Side-chain replacements in a minibinder against a MobA-like NTP transferase domain

The target is a MobA-like NTP transferase domain-containing protein from an Omnitrophica bacterium.

Target sequence: MEKEIGLAGAILAGGKNIRMGGQEKGFIRVGGIPLIRRTIDLLDKIFEEIILITNVPENFKDYSNRIIITSDIVKDVGPLGGIHSGLCRTSKEAVFFVACDMPFLKCEPIQREIGYFKRIQCDALVPRMGELIEPIHAVYKKSLSENLHNFLETGSNYSIRSFLDRIDARYFELEDNQSNREIFMNLNTHRDLKMVKKNAFENNEKINRFKGSTNSRF

Starting minibinder sequence: MSEEEEEETIELKEEFKEAMELYFELMEELYENFGKDNPILKEKYERQKSYLERFLKLYEENPGADNYNEALELFIDFMLNFFEFKEILDKQ

All structures and binding outcomes described here are computed rather than measured.

The first trial adds E5R and Y68E to the starting binder, and these replacements should make binding weaker. Each trial is compared with the template, the best design up to that point. In the binder's first helix, E5 rests against target I18, whereas arginine only grazes G21. In the third helix, Y68 lies against target R19 and M20; glutamate keeps M20 and hydrogen-bonds to the G21 backbone but gives up R19. The new bond may not repay the lost packing, although the two effects cannot be separated.

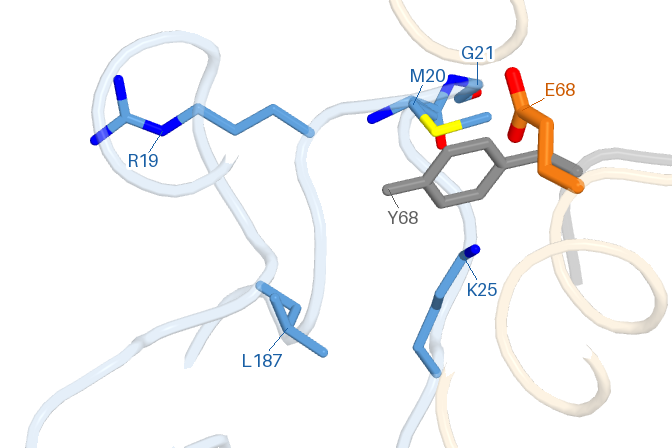
Y68E near target R19, M20 and G21, with the old side chain in gray, the new one in orange and target residues in blue. Here and below, any dashes link polar atoms that lie close in one sampled model; some don't hold up in repeat predictions, and the text doesn't count them.

The predicted outcome of the second trial, E29Q, is no real change in binding. Binder E29, in the first helix, touches target I207 and forms a salt bridge with K211. Glutamine, similar in length but uncharged, keeps the packing and loses the bridge. Meanwhile binder A19 meets target K197, and binder L22 and E25 engage N204. The bridge appears dispensable, perhaps because these gains offset it. The template is unchanged.

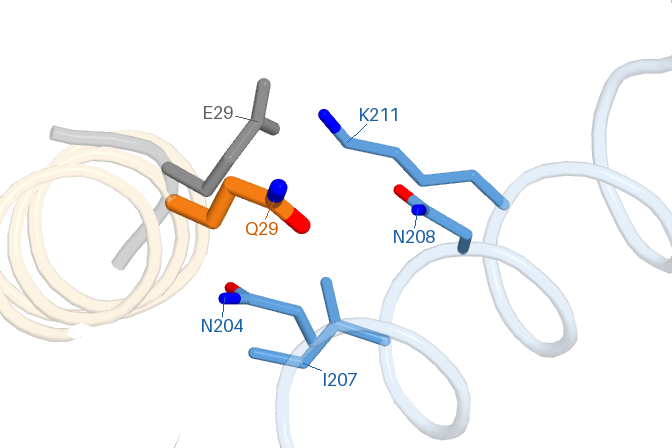
E29Q near target I207 and K211.

The third trial, E11D with Y68M, is a predicted regression from the template. Binder E11 only brushes target H190, while Y68 offers a broad ring to target R19 and M20. The variant has no reliable placement on the target, so its contacts cannot be read. Flexible methionine may be a poor substitute for the ring, but the shorter acid at position 11 could also contribute.

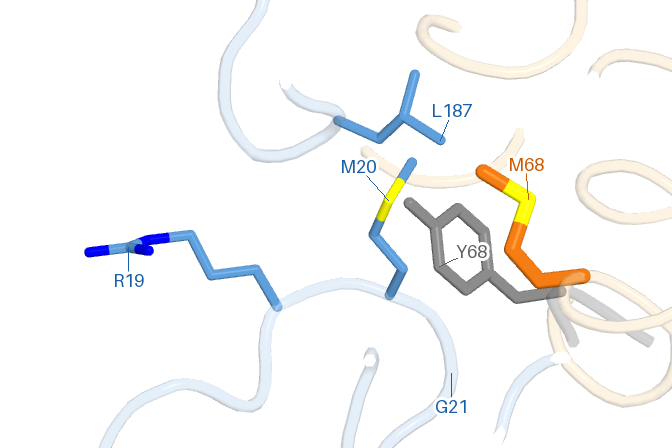
Y68M near target R19 and M20.

Introduced together in the fourth trial, E29S and E73D are a large predicted setback for binding, and no dependable complex emerges. Serine is probably too short for the contacts binder E29 makes with target I207 and K211. Binder E73, in the third helix, lies against target I28 and R29 and hydrogen-bonds to the R29 backbone; aspartate retains the charge with less reach. Since E29Q is tolerated, loss of charge at position 29 is unlikely to be the whole explanation.

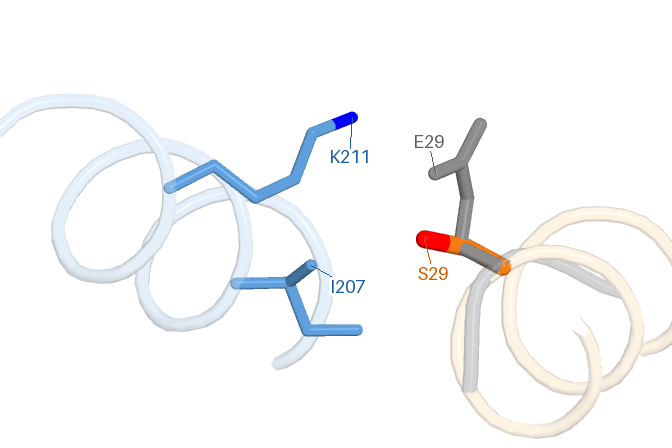
E29S near target I207 and K211, with the variant laid onto the earlier design's pose.

The fifth trial's variant, carrying I76E and L89A, is expected to bind far less tightly than the template. Binder I76 sits against a hydrophobic patch formed by target V30, P103 and L187, whereas L89, farther along the third helix, makes no lasting target contact. The new binding arrangement is uncertain. The cost of burying a carboxylate among nonpolar groups makes I76E the likelier cause, though L89A could affect the binder's own fold.

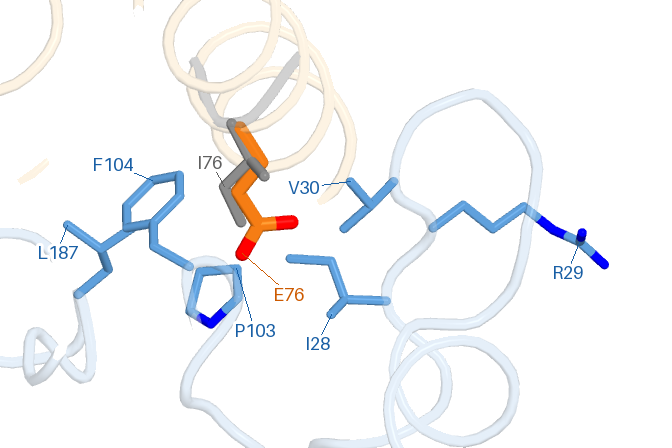
I76E near target V30, P103 and L187, with the variant laid onto the earlier design's pose.

Adding Y23W and Y68I in the sixth trial should make binding much weaker. From the first helix, binder Y23 contacts target V196, N199 and A200 and hydrogen-bonds to the V196 backbone. Tryptophan is bulkier and lacks the hydroxyl, while isoleucine again removes the ring beside target R19 and M20. With no trustworthy pose for the variant, crowding at position 23 and lost packing at position 68 both remain conjectures.

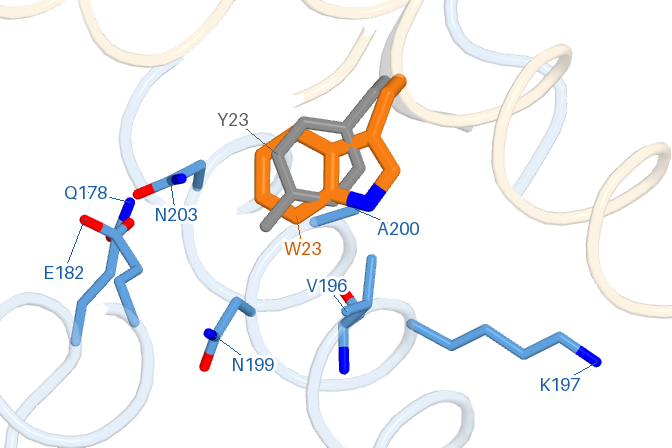
Y23W near target V196, N199 and A200.

The computed outcome of Y23R with L72M, the seventh trial, is essentially unchanged binding. The binder shifts on the target, and its R23 trades the tyrosine's contacts for a salt bridge with target E182. Position 72, in the third helix, moves from target I28 to L187. Binder F75 gains target F104 and M185, and binder E18 settles against K197. However, binder L12 leaves target H190, E15 loses its bridge to K197, and E29 leaves I207. Gains and losses seem to cancel, and the starting design remains the template.

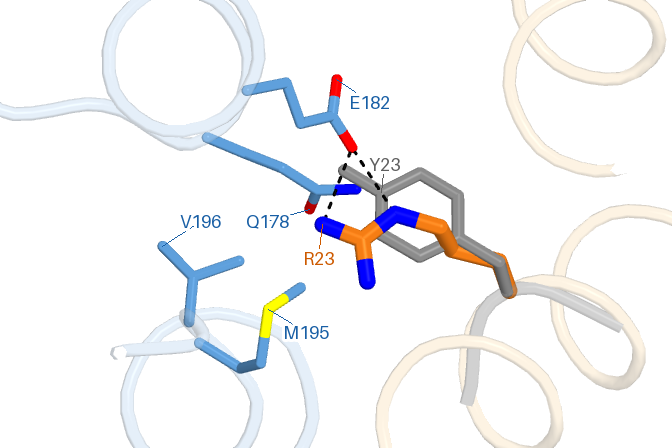
Y23R near target E182 and V196, with the old binder laid onto the new pose.

The eighth trial, N69I with K86R, is a predicted improvement on the template. Both positions lie in the binder's third helix. N69 already touches target M20, and isoleucine keeps that contact with a nonpolar surface that should suit methionine better, although binder Y68 loses M20. K86 has no stable partner, whereas arginine, with its longer reach and broad charged tip, forms a salt bridge with target E182. Either replacement could account for the gain, and both enter the template.

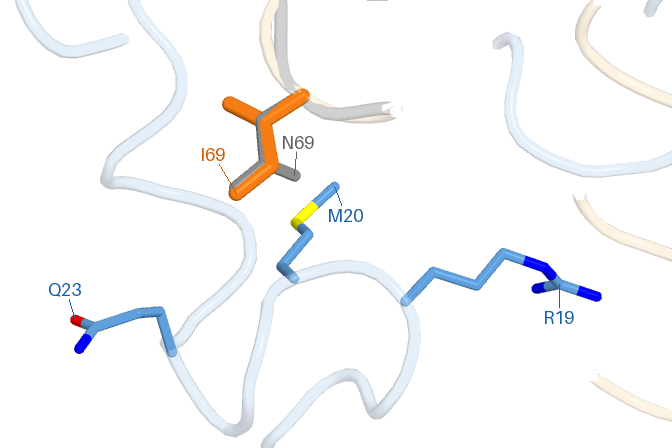
N69I near target R19, M20 and Q23.

Introduced into this new template in the ninth trial, T9N and L80V are a predicted setback. In the binder's first helix, T9 packs against target R19 and hydrogen-bonds to it; asparagine still packs there but bonds to its backbone. In the third helix, L80 spans target V30 and F104, while the shorter valine reaches only F104. Reduced hydrophobic coverage is a plausible cause, as is the modest helix propensity of both new residues.

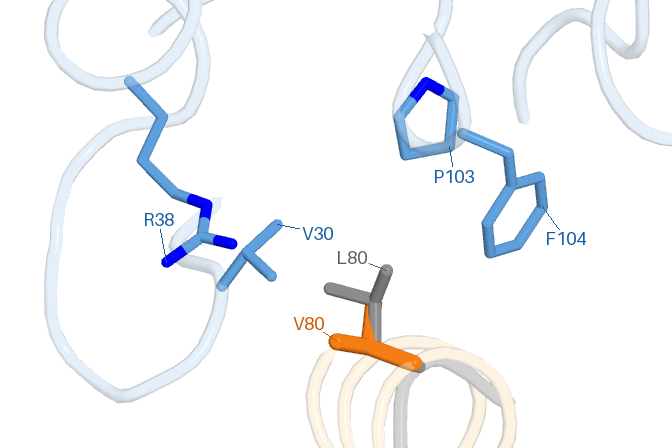
L80V near target V30 and F104.

Taken alone, Y23N, the tenth trial, is predicted to give tighter binding than the template. The binder's tyrosine packs against target V196, N199 and A200 and bonds to the V196 backbone, yet asparagine barely reaches V196 and A200. Elsewhere, binder A19 gains target K197, binder Y68 loses a hydrogen bond to target N188, and binder L80 leaves target V30. These contacts do not readily explain the gain. A smaller residue may let the first helix settle more comfortably, which would fit the absence of a gain in the tryptophan and arginine variants. Y23N is carried forward.

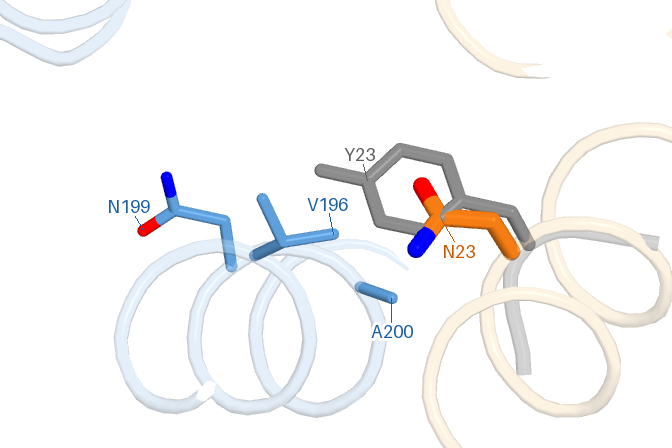
Y23N near target V196, N199 and A200.

Adding E29D and E73L in the eleventh trial should weaken binding greatly, and the variant finds no convincing position on the target. Aspartate shortens the binder side chain that reaches target I207 and K211. Leucine cannot reproduce the side-chain hydrogen bond expected between binder E73 and the backbone of target R29. As in the fourth trial, both glutamates change at once, so their individual importance is unresolved.

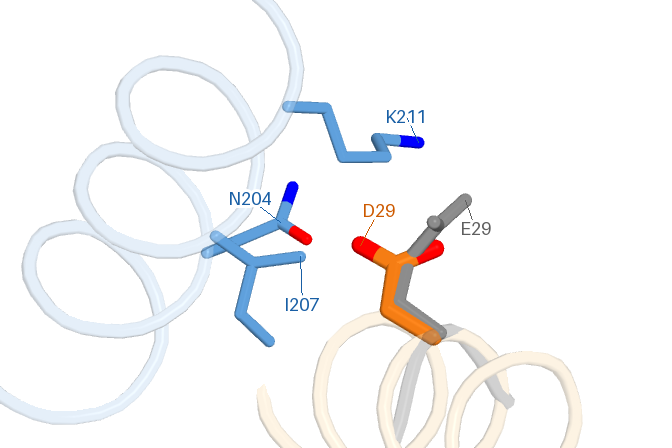
E29D near target I207 and K211, with the variant laid onto the earlier design's pose.

The predicted outcome of the twelfth trial, L22M with E25K, is a loss of binding. Both replacements are in the binder's first helix. Methionine lies against target K197, as leucine does, but binder A19 loses its contact there. E25 only skims target N204, and lysine finds no consistent partner. These small differences explain little, though a new positive charge may be unwelcome near a target helix bearing K197 and K211.

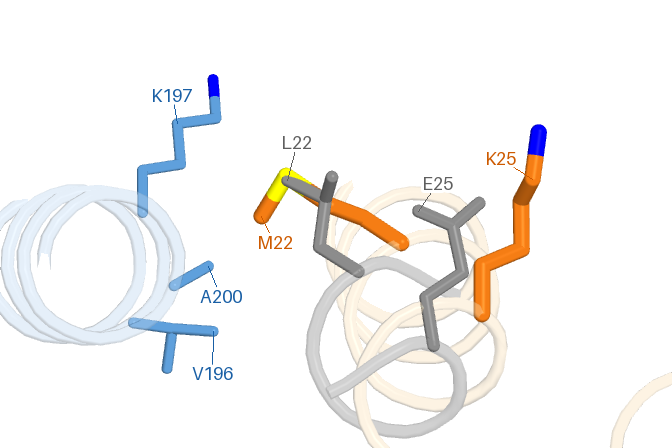
L22M and E25K near target V196, K197 and A200.

The thirteenth trial, F34E with I76L, is a computed improvement on the template. Neither phenylalanine nor glutamate holds a steady target contact at binder position 34, in the first helix. Binder I76 touches target V30 and P103 in this template, and leucine extends the contact to F104 and L187. Around it, binder I69 gains target I28, F75 moves from L187 to M185, and L80 moves from F104 to V30. Leucine branches farther from the backbone and seems to fit the patch better, but F34E may also contribute. Both replacements join the template.

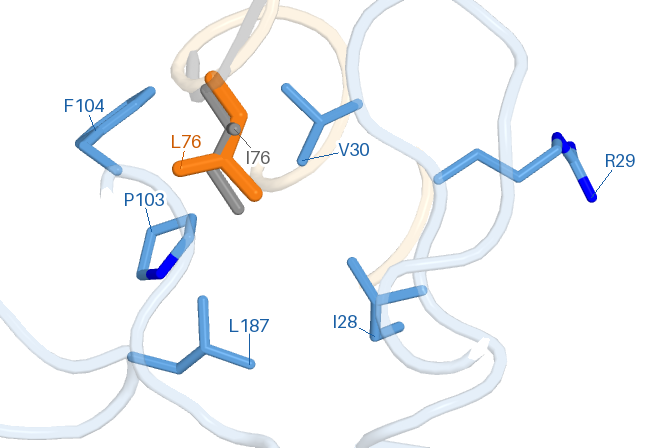
I76L near target V30, P103, F104 and L187.

Introduced in the fourteenth trial, I69L and L76F are expected to set binding back. Leucine at binder position 69 preserves the contacts with target M20 and I28. Phenylalanine at position 76 keeps target V30, P103 and L187 but loses F104. Binder L80 picks up F104 and Y68 regains M20, while E5 leaves target I18 and F75 leaves M185. The rigid ring may fit less well than leucine, although an effect of I69L cannot be excluded.

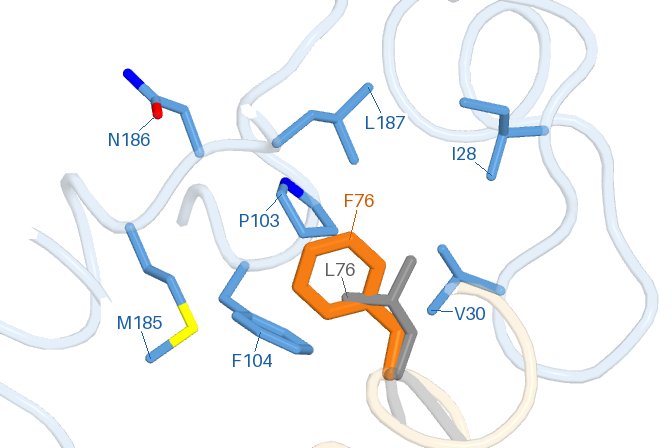
L76F near target V30, P103, F104 and L187.

The fifteenth trial's variant, I69M with L80M, is predicted to bind far less tightly than the template. Binder M69 retains target M20 and I28, and binder M80 adds F104 to V30. Binder E29 also packs against target K211, and Y68 exchanges R19 for M20, but binder M1 and E5 both lose target I18. The contacts do not account for so large a decline. Ordering two flexible methionines may be costly, and the binder's N-terminus may sit less securely.

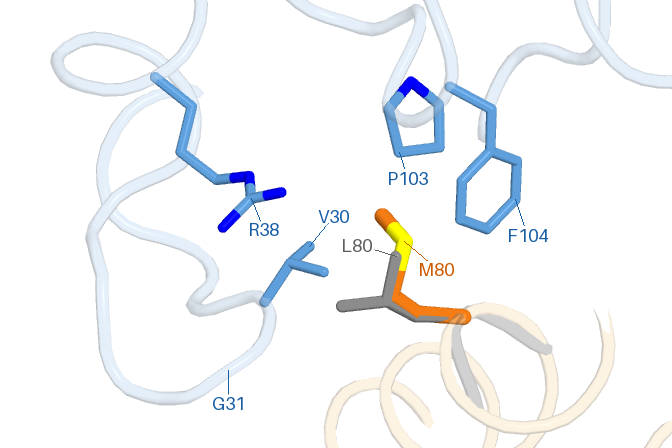
L80M near target V30 and F104.

The best design overall is that of the thirteenth trial, carrying Y23N, F34E, N69I, I76L and K86R. It is predicted to bind far better than the starting design, and its modelled interface is confident.

Final sequence: MSEEEEEETIELKEEFKEAMELNFELMEELYENEGKDNPILKEKYERQKSYLERFLKLYEENPGADNYIEALELFLDFMLNFFEFREILDKQ

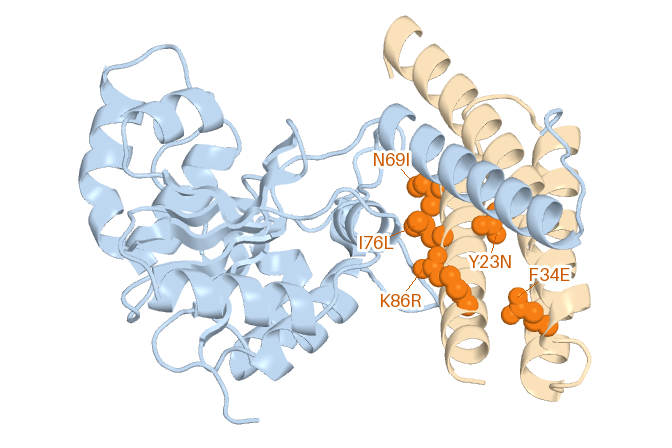
The final complex, with the target in pale blue, the binder in pale orange and side chains that differ from the start as orange spheres.

The predictions favor a binder whose third helix covers the target's hydrophobic patch at V30, P103, F104 and L187 with medium-sized aliphatic side chains, leucine at positions 76 and 80, supported by F75, M79 and F83. The same helix offers Y68 to target R19, I69 to M20 and I28, and R86 to E182, while E73 and D77 bond to the backbone of target R29 and G31. On the first helix, the favored design holds target R19 with E8, T9 and L12, pairs E15 and E18 with K197, and covers L193, A200 and I207 with F16, L26 and L30. Position 23 does better with asparagine than tyrosine, and position 29 accepts glutamate or glutamine.

The predictions disfavor a charge or an aromatic ring at binder position 76, valine or methionine at 80, leucine or methionine at 69, tryptophan at 23, lysine at 25, removal of Y68, and shortening E29 while replacing E73. These cautions all come from paired replacements and are therefore provisional for any single position.